The target is a DNA-binding MarR family transcriptional regulator from Actinomycetes.

Target sequence: MATTDDDAGIDYADLAEIVLTVAREIRLRETDLGDTISLTPSNTQVMRYIDTHPGATPSETAEATGLLRSNLSTAIRELEQIGFIEKRRDEHDGRGVRLHSTPTAVANLARVRERWAEDAARVLGKPTGVPQATKLLRRLGEGLADERRRSGARWKRNQM

Starting minibinder sequence: DLRRRYRRFRRYFRRYFRRYLDDGGGDGNLSEEEFRDLFEVFKAVAEVFLPDVPLSEAELWDLFLEMIRDFLRQ

All structures and outcomes described here are computed predictions, and none has been measured in an experiment.

Round 1 applies R8A/E33A/D37S/F49A to the starting binder and is predicted to weaken binding. R8, in the binder's first helix, forms a salt bridge with target E114. In the second helix, E33 and D37 pair with target R88, and F49 rests against target E114. With all four shortened, the binder has no reliable placement, so the cost cannot be traced to any one loss.

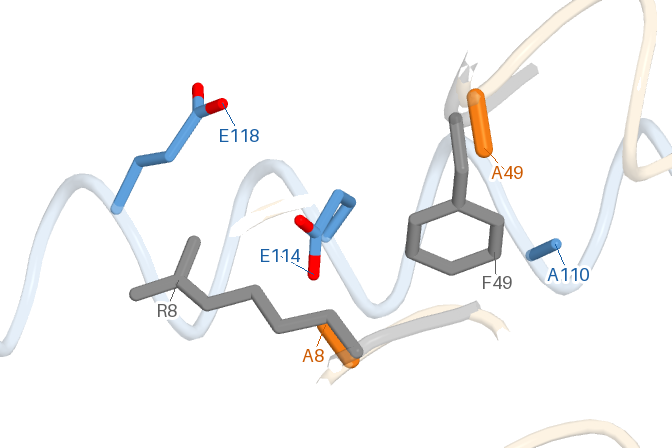
R8A and F49A are overlaid on the parent's pose near target A110, E114 and E118, with old side chains gray, new ones orange and target residues blue. These views use one predicted model apiece and draw its polar contacts as dashes; the discussion ignores those that don't recur across predictions.

Round 2, R19Y/D23Y, is predicted to strengthen binding. In the first helix, R19 only grazes target T52, whereas Y19 lies against T52 and P54. Binder position 23 moves from target T52 to H53 and P54. Aromatic rings plausibly suit this patch because proline offers a good stacking surface, though neither change is tested alone. Binder R15 also gains a salt bridge to target D51. This becomes the parent sequence.

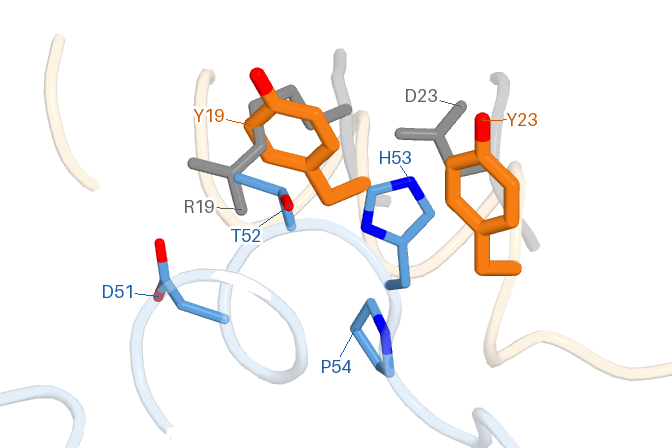
R19Y and D23Y are shown with target D51, T52, H53 and P54.

In round 3, Y16M is predicted to bind worse. The first-helix tyrosine covers target V106, while methionine only brushes target D51. Binder Y12 also loses its hold on target V106, and R15 its salt bridge. Despite some new contacts elsewhere, the ring at 16 appears to be needed to seat its neighbors.

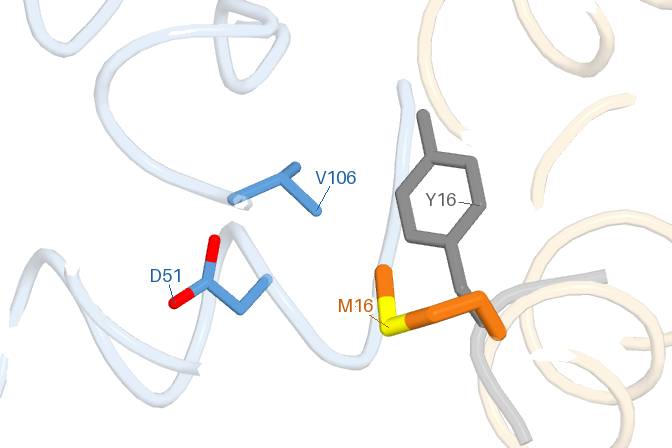
Y16M appears beside target D51 and V106.

Round 4 brings R8K/G24T/E40K/A44E, which is inferior by the score. K8 keeps the salt bridge to target E114, and position 40 still hardly reaches target P103. T24 loses the backbone hydrogen bond that glycine makes with target P54, and E44 puts a charge against target P103 where alanine sat. Either could account for the decline.

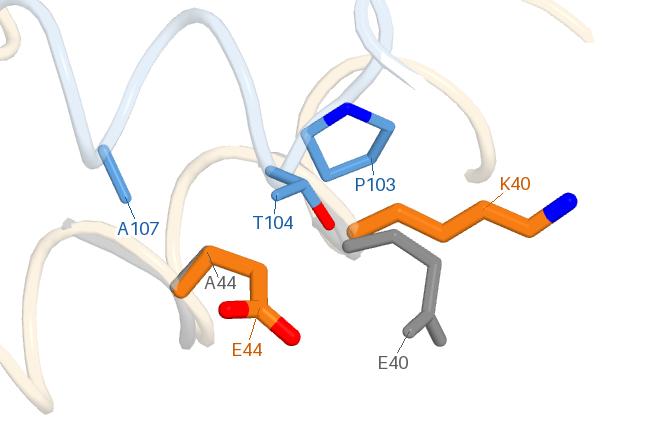
A44E and E40K are drawn with target P103, T104 and A107.

Y23L/F49Y, in round 5, is predicted to be tolerated, scoring about level with the parent sequence. L23 keeps target P54 but gives up H53, and binder R15 loses its salt bridge. Y49 still lies against target A110 and E114 and adds a hydrogen bond to E114. Gains and losses may cancel, and neither change is kept.

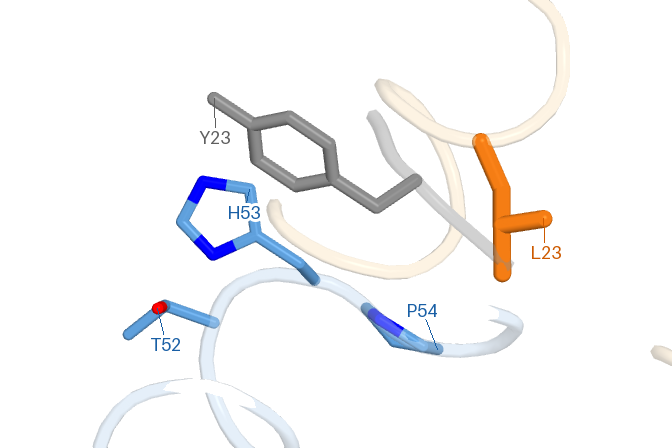
Y23L is shown next to target T52, H53 and P54.

Round 6, R15E/F49E, is predicted to be severely damaging. In the parent, R15 pairs with target D51 and leans on R113 despite their like charge, while F49 covers target A110 and E114. The variant cannot be placed with confidence. Repulsion is a likely cause, since each new glutamate would face an acidic target residue.

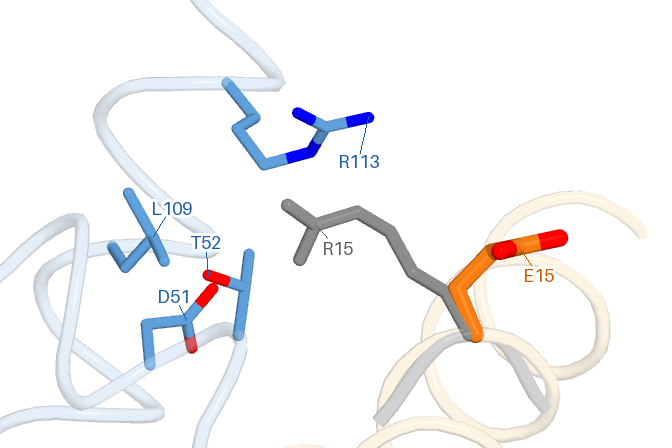
R15E is overlaid on the parent's pose among target D51, T52, L109 and R113.

With Y16P in round 7, the binder is predicted to bind far worse. The ring that covers target V106 is gone, and no dependable pose remains. Proline lacks the backbone NH that a helix needs, so distortion of the first helix probably explains why it costs more than methionine.

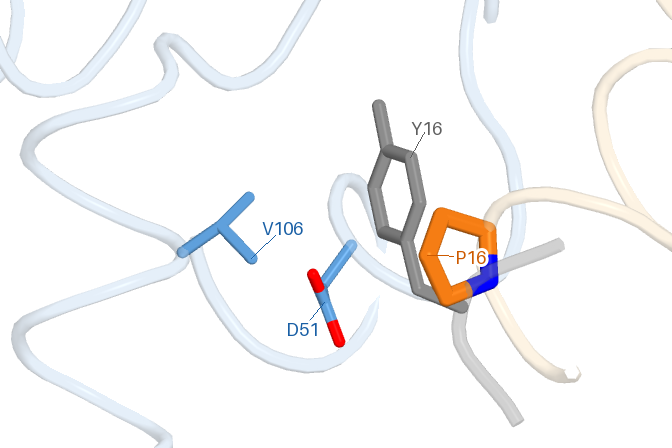
Y16P is drawn with target D51 and V106.

Round 8 combines Y23L/V41P and is predicted to weaken binding. Binder Y23 normally meets target H53 and P54, and V41 sits against target P103 and V106; the variant's placement is uncertain. Because Y23L was tolerated alongside F49Y, suspicion falls mainly on the proline within the second helix.

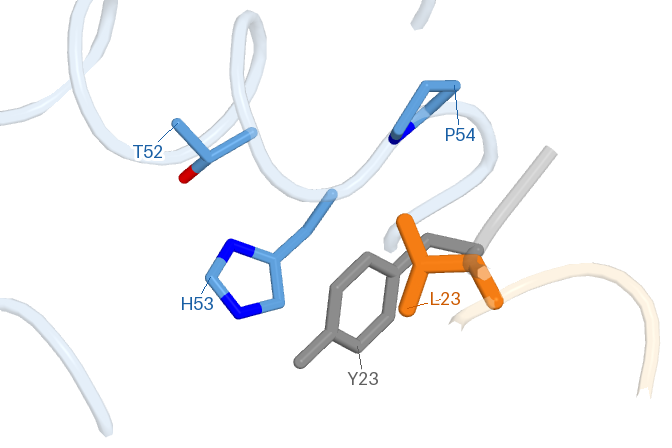
Y23L appears with target T52, H53 and P54.

In round 9, Y20F/F49L is far inferior by the score. Binder Y20 only skims target P54, whereas F49 lies across target A110 and E114. Leucine may be a poor substitute for that flat ring, but with no trustworthy pose, a role for the lost Y20 hydroxyl cannot be excluded.

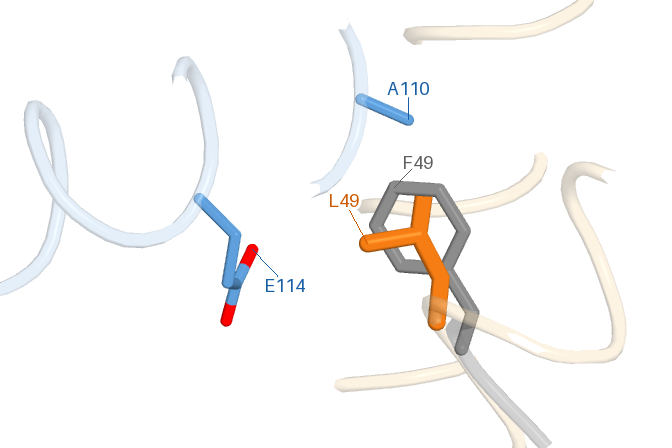
F49L is shown beside target A110 and E114.

Round 10, R8A/Y16E/D37P/F49W, is predicted to weaken binding greatly. It removes the binder's salt bridges to target E114 and R88, offers a charge to nonpolar target V106, puts proline in the second helix and enlarges the ring over target A110. No convincing complex emerges, and any of these could contribute.

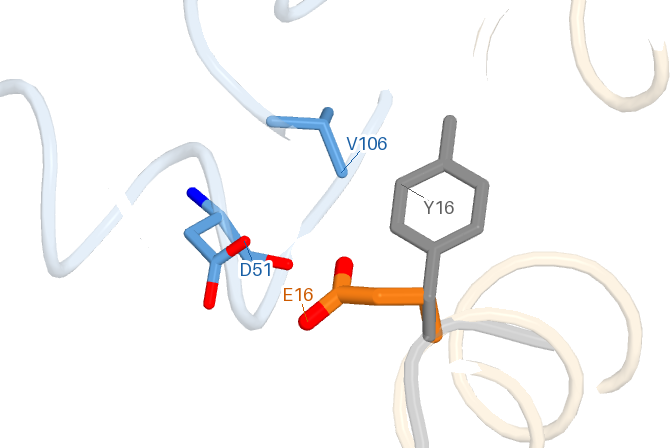
Y16E is overlaid on the parent's pose near target D51 and V106.

Round 11 makes the single change V48F, predicted to be highly damaging. This second-helix valine nestles among A107, A110 and R111 on a target helix, and with phenylalanine the binder finds no settled position. The target's alanines let the helices approach closely, which probably leaves no room for a ring.

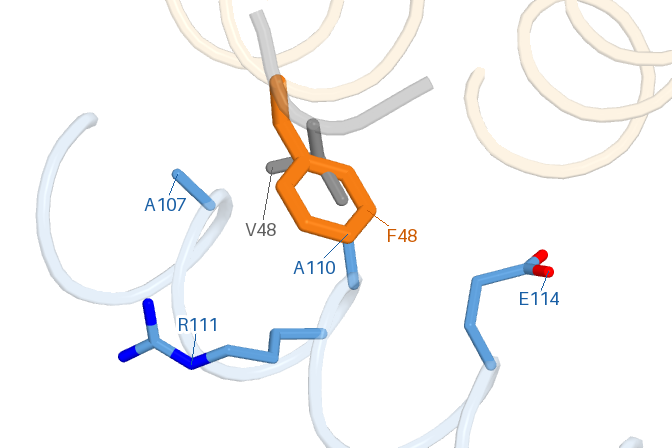
V48F is drawn among target A107, A110, R111 and E114.

The round 12 variant, A44F/F49N, is predicted to bind much worse. In the parent, the small A44 meets target P103 and F49 covers target A110 and E114. The new contacts cannot be read reliably, but crowding at 44, lost aromatic surface at 49, or both would make sense.

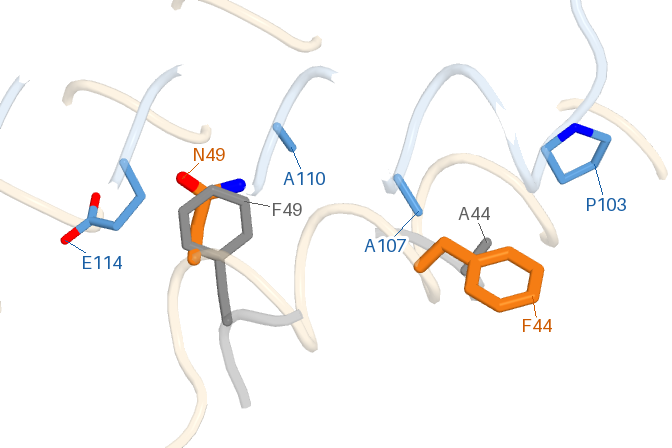
A44F and F49N appear with target P103, A107, A110 and E114.

Round 13, Y12M/A44W, is also far inferior by the score. Y12, in the first helix, hydrogen-bonds to the backbone of target V106 and contacts V106, A110 and R113. The variant gives no credible pose. It removes that ring and again forces bulk toward target P103, and the two effects cannot be separated.

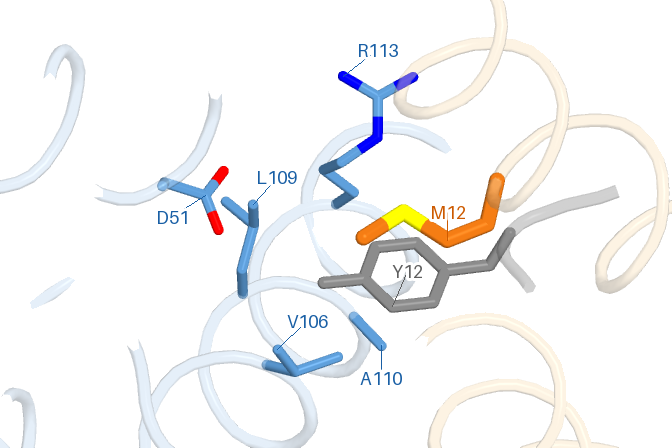
Y12M is shown with target D51, V106, L109, A110 and R113.

In round 14, Y12F is predicted to strengthen binding greatly. Removing the hydroxyl gives up the backbone hydrogen bond, yet F12 keeps its packing against target V106, A110 and R113 and reaches L109 too. Binder V45 now meets target V106 and Y20 settles on target P54, while the R15 salt bridge is lost. The site is largely nonpolar, so burying a hydroxyl probably cost more than its hydrogen bond repaid. Y12F joins R19Y/D23Y in the parent sequence.

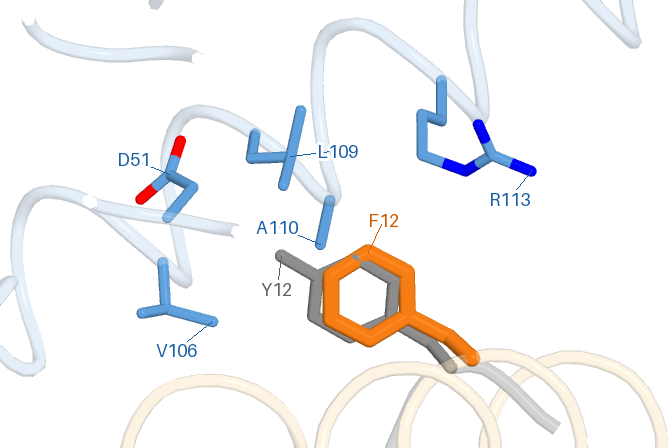
Y12F is shown with target D51, V106, L109, A110 and R113.

Round 15 introduces G24L/G28L/E33A/F49Y and is predicted to be advantageous. Y49 again adds a hydrogen bond to target E114 while preserving the ring's packing. G24 and E33 had only glancing contact with target P54 and R88, respectively, and L24, A33 and the loop residue L28 make no lasting contact. Binder Y23 shifts to target H100, leaving H53, A56 and a hydrogen bond to E60. The contacts do not fully explain the gain, especially as F49Y was part of a neutral pair earlier. All four changes enter the parent sequence.

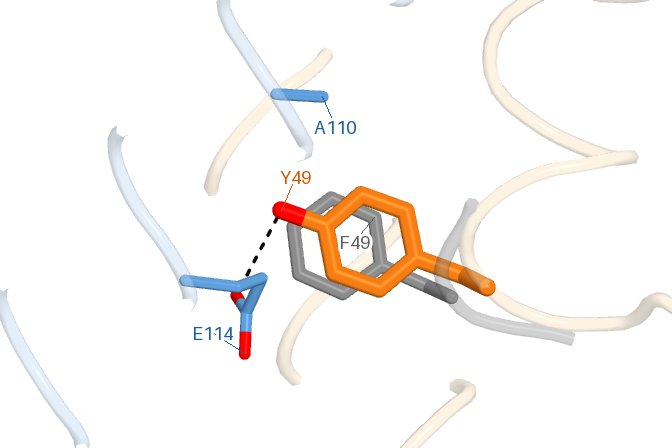
F49Y is drawn beside target A110 and E114.

Round 16, F12W/A44M, is predicted to bind far worse. F12 fits among target V106, L109, A110 and R113, and A44 lies close against target P103. Both replacements are larger, and the binder no longer has a well-defined placement, which suggests that one or both sites are overfilled.

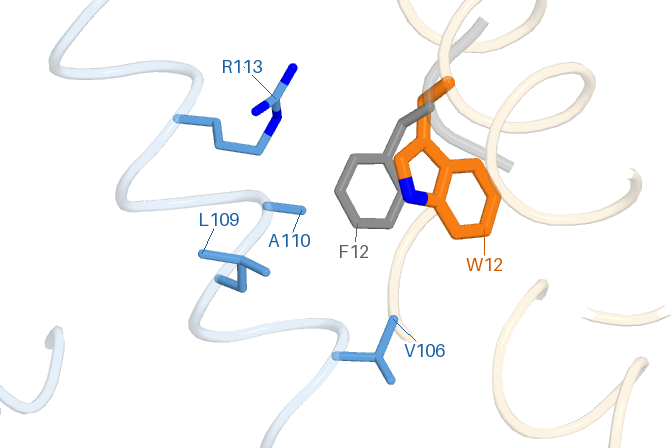
F12W appears among target V106, L109, A110 and R113.

The best design is the one from round 15, carrying Y12F/R19Y/D23Y/G24L/G28L/E33A/F49Y. It is predicted to bind far better than the start, and its interface is modelled with confidence.

Final sequence: DLRRRYRRFRRFFRRYFRYYLDYLGGDLNLSEAEFRDLFEVFKAVAEVYLPDVPLSEAELWDLFLEMIRDFLRQ

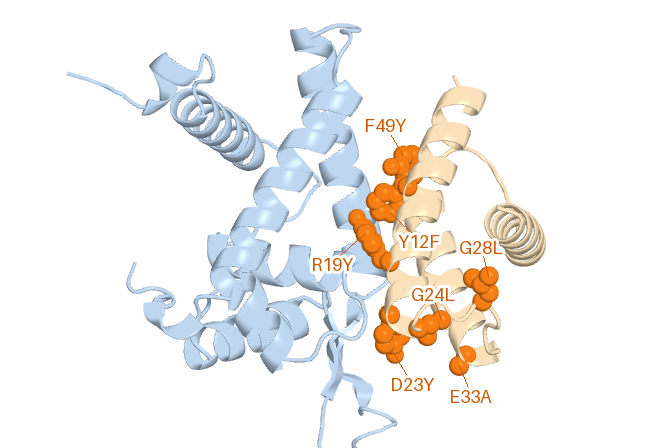
The whole final complex is shown with the target pale blue, the binder pale orange and the side chains that differ from the start as orange spheres.

The predictions favor a binder that lays a closely fitted nonpolar face along the target helix running through P103, V106, L109 and A110. At its center, binder position 12 does best with phenylalanine, whose advantage over tyrosine is the only gain isolated by a single change. Position 16 prefers tyrosine to methionine or proline. On the second helix, V41, A44, V45 and V48 supply compact side chains. A ring at 48 is strongly disfavored, and every larger residue at 44 appears in a poorer variant, though always with other changes.

Around that core, the predictions favor binder tyrosines at 19, 20 and 23 against the target's P54 region, and phenylalanine or tyrosine at 49 over target A110 and E114. Binder R8 and D37 retain salt bridges to target E114 and R88, although their separate worth is untested, while the best design does without those from E33 and R15. The things to avoid are proline in either contact helix, extra bulk where the helices come close, and acidic side chains facing target D51, E114 or the nonpolar core.